# Reading the interface between a minibinder and CheW

The target is CheW from Pseudomonadota, a bacterial chemotaxis protein that couples receptors to the kinase CheA. The site is a largely hydrophobic surface formed by strands and a helix, bordered by loops carrying methionines and glutamates. The binder has 64 residues in three helices, with helix 2 lying across the site. Every structure and outcome here is computed, and none has been measured.

Target sequence: MTTAIANPSSSIHVRAQLPPSGQSASGQYLTFTLQDEVYGLDILRVREILEYTRPTTVPMMPAFVHGVINLRGNVVPVIDLAQRFGRPATALHARTCIVIIEIEGEEGPLAIGVLVDAVNAVLDMDASQIEPPPSFGTGLRQDFIRGMARTDAGFIILLDVGRVLSVEEMAAMTQSSIAST

Starting binder: MSEIEKEMERLVKKYKPNSLSGLQFVKFMTQLYKGMAKTEEERRFFEELYEEVRKEFRKLKAEQ

Predicted starting complex, target first:
């Protein structure tokens, strides 16, 4: 929403509903492995990358809530991204990491940790190598994907982490069967 | 009080410090627990708690 750019070059229609999610797909991405696929997330949203240490388990939470950690006095939830996508839990091994991401919450920035199988590299993604989100074939909702980056090794799925980790979306996954009154 | 309500009370006690970060965390967890509510009583409990925490967050933020 706050895409207010001080650039007059485009008289660009920065409107609330503009399909502009694609307009910022180019840029630097932290790439990481999740099971058998490579993903990217906007490096500007990454605050730090932590070696895995077992978070404090929170009883009775959905499986995708792996736990919580204390990051310099701040409580940060750790989300198992594979389970967020409806897949089996991430296997823990030597390369497993927690990536601390900042998303825009209702009352300002919110830090969330994501559990991933391995962090790979930071890559620059040029607009010419980025394809629009596919209509099908990824197993993910199309609006979780900013684009598909073509590389020599295959495609990298560029995530819209603000959508993937939105509290509303994650709460919807926990929906119980009492919805009817 | 159901088990999920009791657990949320423990979380609030443990993680609701006098900080914006703690209040944001509690607010976040309250929304997830609300999605897990199995009864109308549980859902109402989490709705009321969410509003209380949101008000406390805004009050603390305004004081800073």
């Amino acid at each position: 929403m706050t895409t207010a750019i001080a650039n007059p070059s485009s008289s660009i229609h920065v409107r609330a509903q503009l399909p502009p999610s694609g307009q910022s797909a180019s840029g630097q991405y932290l790439t990481f492995t999740l099971q058998d696929e490579v993903y990217g997330l906007d490096i500007l949203r990454v605050r730090e990358i932590l070696e895995y240490t077992r978070p404090t388990t929170v009883p009775m939470m959905p499986a995708f809530v792996h736990g919580v950690i204390n990051l310099r006095g701040n409580v940060v939830p750790v989300i198992d991204l594979a389970q967020r996508f409806g897949r089996p839990a991430t296997a823990l091994h030597a390369r497993t990491c927690i990536v601390i991401i900042e998303i825009e919450g209702e009352e300002g920035p919110l830090a969330i940790g994501v559990l991933v199988d391995a962090v790979n590299a930071v890559l620059d993604m040029d607009a010419s190598q980025i394809e629009p989100p596919p209509s099908f074939g990824t197993g993910l909702r199309q609006d979780f994907i900013r684009g598909m980056a073509r590389t020599d090794a295959g495609f990298i799925i560029l995530l819209d982490v603000g959508r993937v980790l939105s509290v509303e979306e994650m709460a919807a996954m926990t929906q119980s069967s009492i919805a009817s009154t | 009080m159901s088990e999920i309500e009791k657990e949320m009370e423990r979380l609030v006690k443990k993680y609701k410090p006098n900080s914006l970060s703690g209040l944001q965390f509690v607010k976040f967890m309250t929304q997830l627990y609300k999605g897990m509510a199995k009864t109308e009583e549980e859902r109402r409990f989490f709705e009321e708690l969410y509003e209380e925490v949101r008000k406390e967050f805004r009050k603390l933020k305004a004081e800073q």

Each round makes one or two swaps in the binder and is compared with the current lead, meaning the best design so far.

## The rim of the site

Round 1 changes Tyr15 to Arg and Gln31 to Asp. The tyrosine rests on target Val75, and the glutamine on target Val167. Predicted affinity is lower, so the starting design stays the lead. Arg15 finds no steady partner, while Asp31 keeps Val167 but sits near the target's negatively charged Glu106. Binder helix 3 also loses several contacts with Glu106 and Glu107. Lost packing and charge repulsion are both plausible causes.

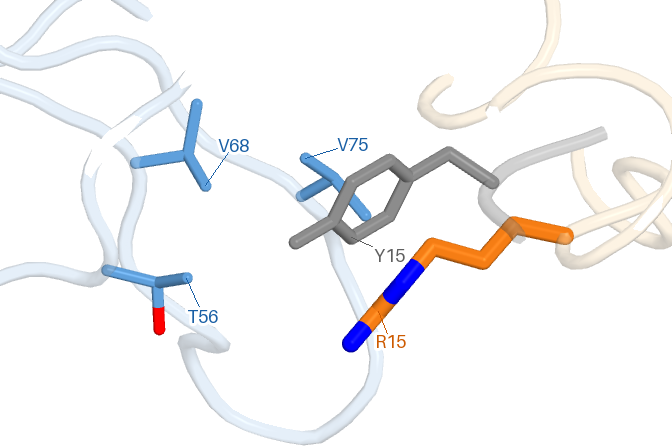
Tyr15 to Arg beside target Thr56, Val68 and Val75, with the old side chain gray, the new one orange and target residues blue. Throughout, dashed lines are the polar contacts of just the one model drawn; the description keeps to bonds found in a majority of the models.

Round 2 pairs Gly35 to Arg with Lys61 to Leu. Gly35 only grazes target Ala171, Thr174 and Gln175, and Lys61 hydrogen-bonds to the target backbone at Glu107. This design ranks worse and is dropped. Arg35 lies against Ala171, while Leu61 hardly reaches Glu107. A leucine side chain cannot donate a hydrogen bond, which may explain part of the loss, though the bulky arginine could also contribute.

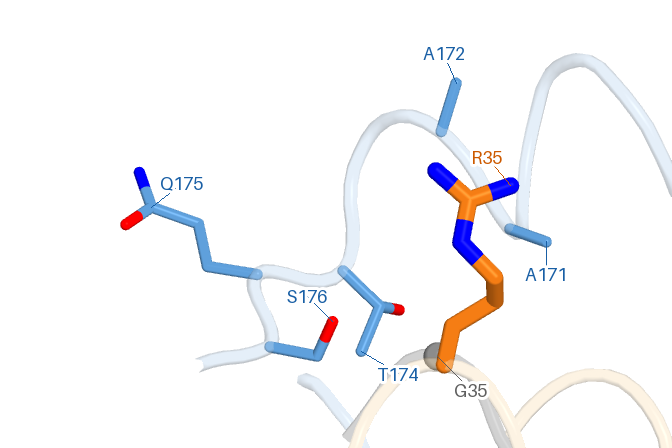
Gly35 to Arg near target Ala171, Thr174 and Gln175.

## Helix 2 and the loop after it

In round 3, the swaps are Glu3 to Arg and Leu32 to Tyr. Glu3 touches target Met60. Leu32 sits among target Met61, Met170 and Ala171, with a backbone hydrogen bond to Thr174. Computed binding goes down sharply, and the pair is discarded. The binder can no longer be placed reliably, so there are no new contacts to read. Tyrosine may be too large for the leucine's space, but the charge reversal is not ruled out.

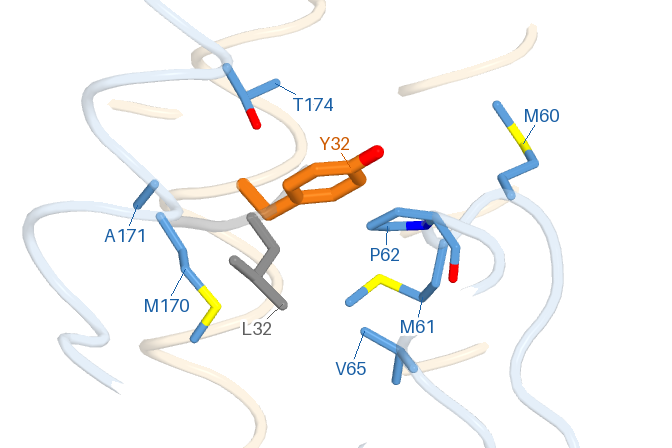
Leu32 to Tyr among target Met61, Met170, Ala171 and Thr174.

Round 4 takes Lys38 to Ala, at a loop position that just brushes target Ile178. The ranking is essentially unchanged, and the lead keeps its lysine. Ala38 has no lasting contact with CheW, which suggests that this side chain contributes little to the interface.

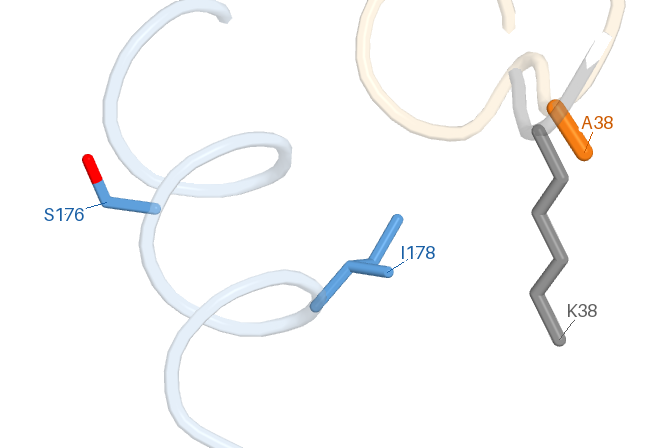
Lys38 to Ala near target Ser176 and Ile178.

Round 5 combines Phe28 to Ile with Ala37 to Arg. The phenylalanine nestles against target Pro77, Val167 and Met170, whereas Ala37 scarcely meets Ile178. Together they are predicted to destabilize the complex severely, and neither is kept. No dependable binding arrangement emerges. Shorter, branched isoleucine may fill the ring's space poorly, although the arginine could share the blame.

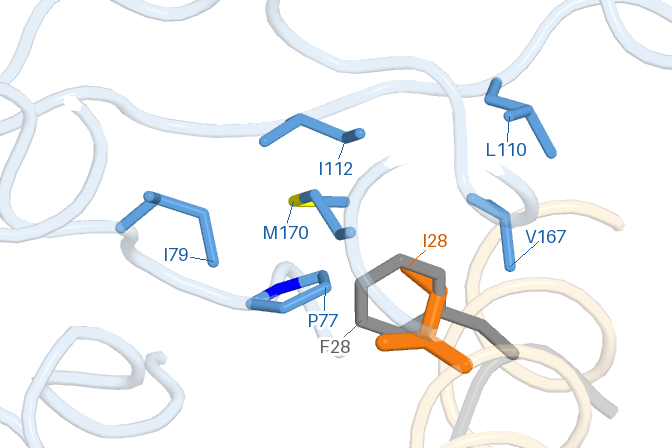
Phe28 to Ile facing target Pro77, Val167 and Met170.

## The central hydrophobic patch

Round 6 changes Phe25 to Leu and Met29 to Phe, one helical turn apart. Phe25 covers target Val68, Val75 and Pro77, and Met29 touches target Met61. The result ranks far better, and both swaps enter the current lead. Leu25 retains the old ring's partners, while Phe29 reaches Val58, Val65 and Val68 as well as Met61. The pair probably fits this nonpolar surface more fully, with the smaller leucine perhaps making room for the new ring.

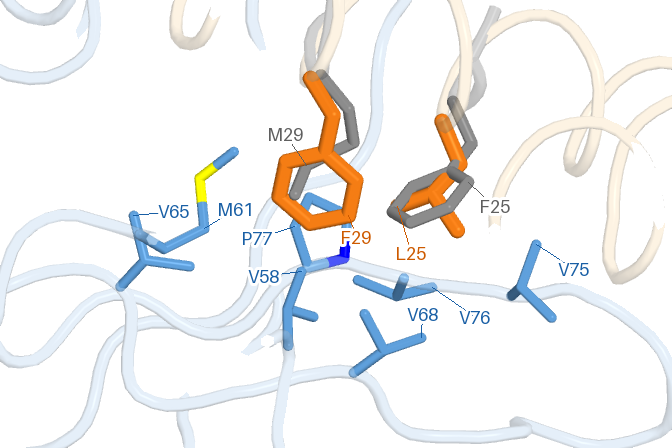
Phe25 to Leu and Met29 to Phe over target Val58, Met61, Val65, Val68, Val75 and Pro77.

Round 7 tries Phe29 to Met along with Gly35 to Ala. Phe29 spans target Val58, Met61, Val65 and Val68, and Gly35 skims the target helix. Predicted affinity is much lower, leaving the lead as it is. Met29 gives up Val65 and Val68. Ala35 presses on target Ala171, Thr174 and Gln175, and binder Leu32 loses its backbone hydrogen bond to Thr174. Either thinner packing at 29 or crowding at 35 could be responsible.

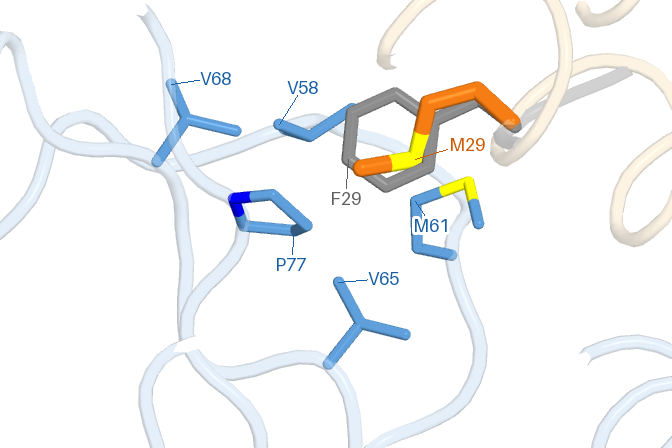
Phe29 to Met with target Val58, Met61, Val65 and Val68.

Next, round 8 takes Phe28 to Tyr and Tyr50 to His. Phe28 contacts target Pro77, Val167 and Met170, while Tyr50 in helix 3 hydrogen-bonds to target Glu106. The combination is expected to hurt badly and is set aside. The predicted placement is too uncertain to show contacts. A hydroxyl may be unwelcome among nonpolar neighbors, and the shorter histidine may miss Glu106, but both ideas are conjecture.

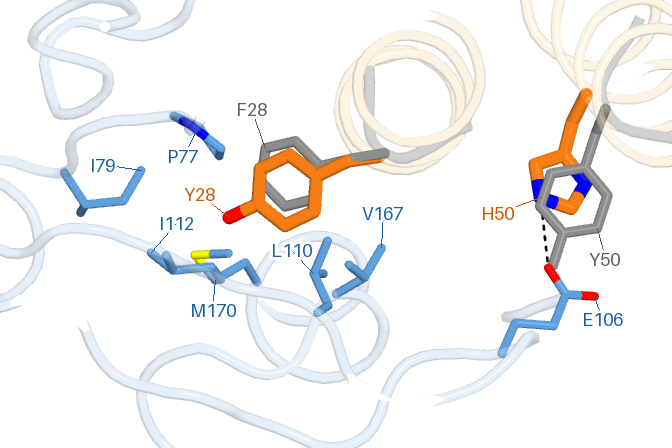
Phe28 to Tyr and Tyr50 to His with target Pro77, Glu106, Val167 and Met170.

## The target strands and the ends of helix 2

Round 9 makes a single swap, Ser21 to Arg. In the current lead, this serine hydrogen-bonds to target Asn74 and to the backbone of Val75. Computed binding falls steeply, so serine stays. Arg21 still touches Asn74 but forms neither bond, and binder Leu25 loses contact with target Val68. A short hydroxyl side chain apparently anchors the helix close to the strand in a way that long arginine cannot.

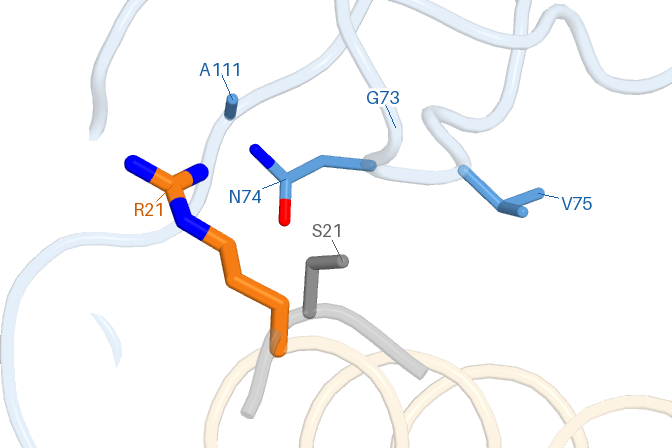
Ser21 to Arg beside target Gly73, Asn74 and Val75.

Round 10 brings Leu25 to Glu and Arg58 to Leu. Leu25 lies on target Val68, Val75 and Pro77, and binder Arg58 forms a salt bridge with target Glu107. The variant ranks far worse and goes no further. The binder shifts, with Glu25 now touching Val75, Leu110 and Ala111 and hydrogen-bonding to the Ala111 backbone. Leu58 has no stable contact. Putting charge on a hydrophobic patch and removing a salt bridge are both likely costs.

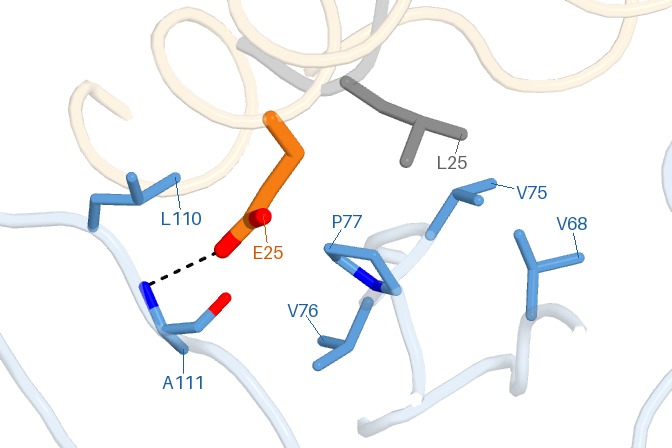
Leu25 to Glu near target Val68, Val75, Pro77, Leu110 and Ala111.

For round 11, the swaps are Gly22 to Tyr and Met36 to Trp. Gly22 is only just in reach of target Val75, and Met36 leans on target Pro62 and Thr174. Predicted affinity is far lower, and both are rejected. The larger side chains find no new partners themselves. Binder Tyr15 gains hydrogen bonds to the target, but Glu7 leaves target Met60 and Leu32 loses its bond to Thr174. The added bulk may disturb how the binder sits.

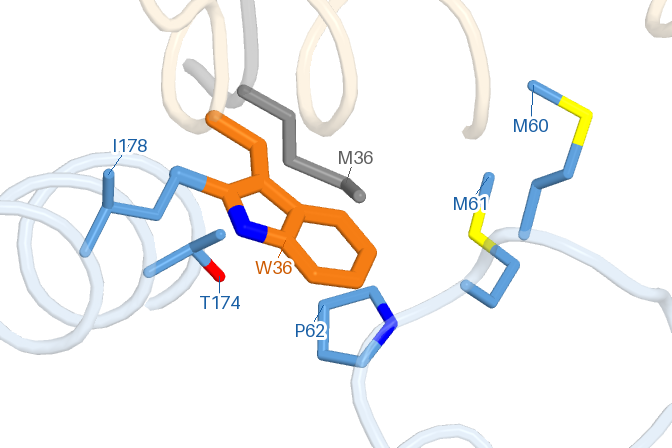
Met36 to Trp near target Met61, Pro62 and Thr174.

## The acidic loop and the neighboring helix

Round 12 changes only Phe57 to Tyr, in helix 3, where the ring lies against target Glu107. Computed binding goes up, and Tyr57 joins the lead. It rests on the same glutamate, with no new hydrogen bond evident. Elsewhere, binder Phe29 gains target Pro77 while some other packing is lost. A more polar ring may suit this charged edge, but the contacts do not clearly explain the gain.

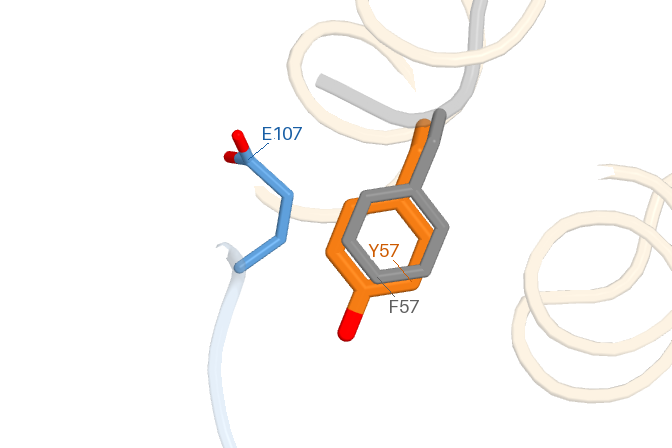
Phe57 to Tyr next to target Glu107.

Round 13 couples Ile4 to Arg with Gln24 to Arg. Ile4 touches target Met60, while Gln24 hydrogen-bonds to the target backbone at Pro109 and contacts Leu110. The pair is predicted to destabilize the complex strongly and is not carried forward. Both arginines keep those interactions. Binder Phe29 slips off target Pro77 and Leu32 packs less on Thr174, but other packing is gained, so the size of the drop is hard to explain.

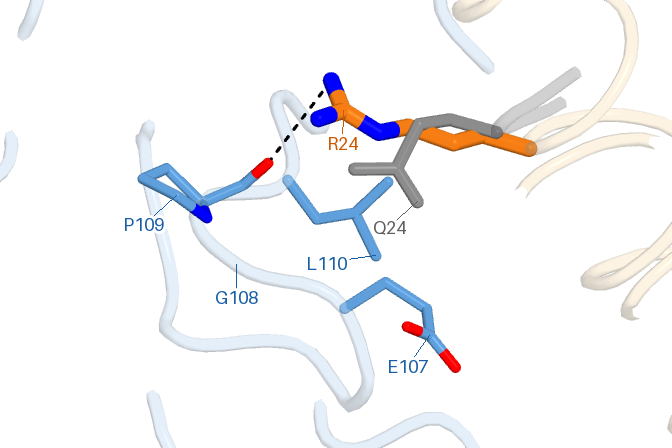
Gln24 to Arg beside target Pro109 and Leu110.

Round 14 tests Lys27 to Arg with Glu63 to Ala. Lys27 makes only glancing contact with target Glu107, and Glu63 has no regular partner on CheW. These swaps are expected to help, and both pass into the lead. Arg27 settles against Glu107, Ala63 stays clear of the target, and binder Met36 picks up target Met61. Arginine's broad, positive tip may suit the acidic loop, though removing a negative charge at 63 could also matter.

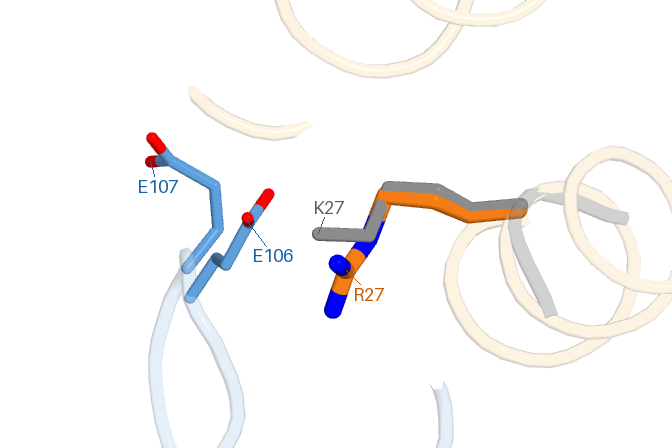
Lys27 to Arg near target Glu106 and Glu107.

Round 15 makes Gly35 to Ala and Tyr57 to Phe. Gly35 lightly touches the target from Ala171 to Ser176, and Tyr57 sits on target Glu107. This one ranks much worse, so the lead holds. Phe57 keeps its contact, and Ala35 meets Ala171 and Thr174. As in round 7, binder Leu32 loses its backbone bond to Thr174, hinting that even a methyl group pushes the helices apart. However, undoing the favorable Tyr57 swap probably accounts for some of the drop.

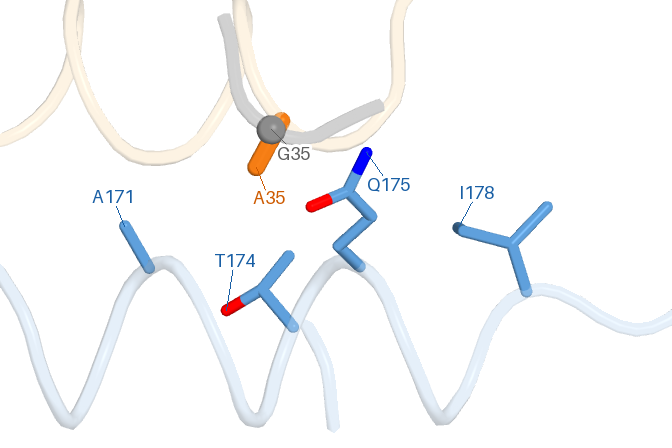
Gly35 to Ala facing target Ala171, Thr174 and Gln175.

Round 16 tries Gln24 to Arg alone, replacing a side chain that hydrogen-bonds to the target backbone at Pro109. Computed binding drops a long way, and glutamine is retained. Arg24 touches target Leu110 without that bond, and binder Phe29, Tyr33 and Met36 each lose some packing. This swap is therefore unfavorable by itself. Since the bond survives in round 13, a poor fit of arginine's size or charge is a likelier shared cause than the missing bond.

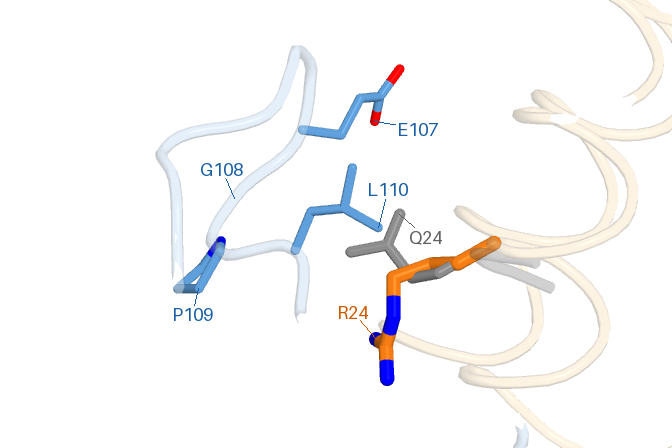
Gln24 to Arg with target Glu107, Gly108, Pro109 and Leu110.

Round 17 combines Gln24 to Arg with Phe28 to Met. Gln24 bonds to the target's Pro109 backbone, and Phe28 contacts target Pro77, Val167 and Met170. Predicted affinity is much lower, and neither swap is adopted. Arg24 again trades the bond for contact with Leu110, while Met28 keeps the ring's partners. The arginine could explain the result alone, so methionine's own effect is unclear.

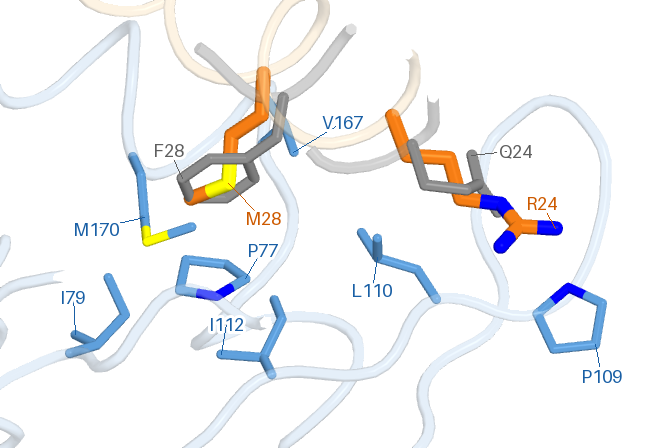
Phe28 to Met and Gln24 to Arg among target Pro77, Pro109, Leu110, Val167 and Met170.

## The whole complex

The best design overall comes from round 14 and carries Phe25 to Leu, Lys27 to Arg, Met29 to Phe, Phe57 to Tyr and Glu63 to Ala. It ranks far better than the start, and its interface is predicted with confidence.

Final binder: MSEIEKEMERLVKKYKPNSLSGLQLVRFFTQLYKGMAKTEEERRFFEELYEEVRKEYRKLKAAQ

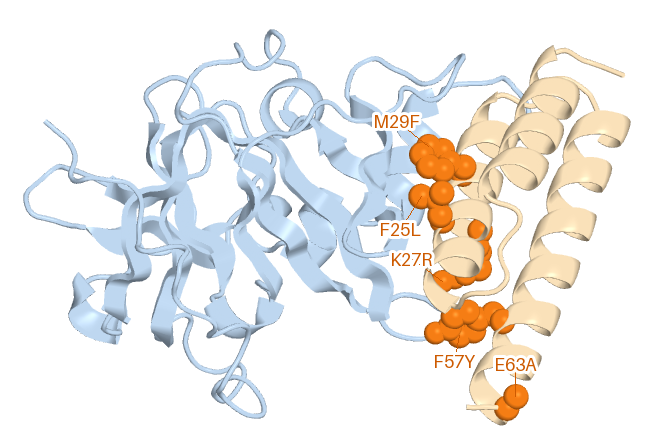
The final complex, with CheW pale blue, the binder pale orange and side chains that differ from the start shown as orange spheres.

## What CheW wants from a binder

The predictions favor a hydrophobic face on binder helix 2. Leu25 and Phe29 together cover the target's valine-rich patch, Met61 and Pro77, while Phe28 and Leu32 reach the target helix from Val167 to Thr174. Every design replacing Phe28 or Leu32 fares much worse, though always with a second swap present.

Around that core, the predictions favor compact, neutral hydrogen-bonding side chains: Ser21 for target Asn74 and Val75, and Gln24 for the Pro109 backbone. At the target's acidic Glu106 and Glu107, they favor tyrosines at binder positions 50 and 57 and nearby arginines, with Arg27 packing and Arg54 and Arg58 forming salt bridges.

The clearest thing to avoid is arginine at binder position 21 or 24. Paired swaps also argue, less firmly, against charge at 25, an acid at 31, large aromatics at 22 and 36, and anything bigger than glycine at 35, where the binder and target helices approach closely.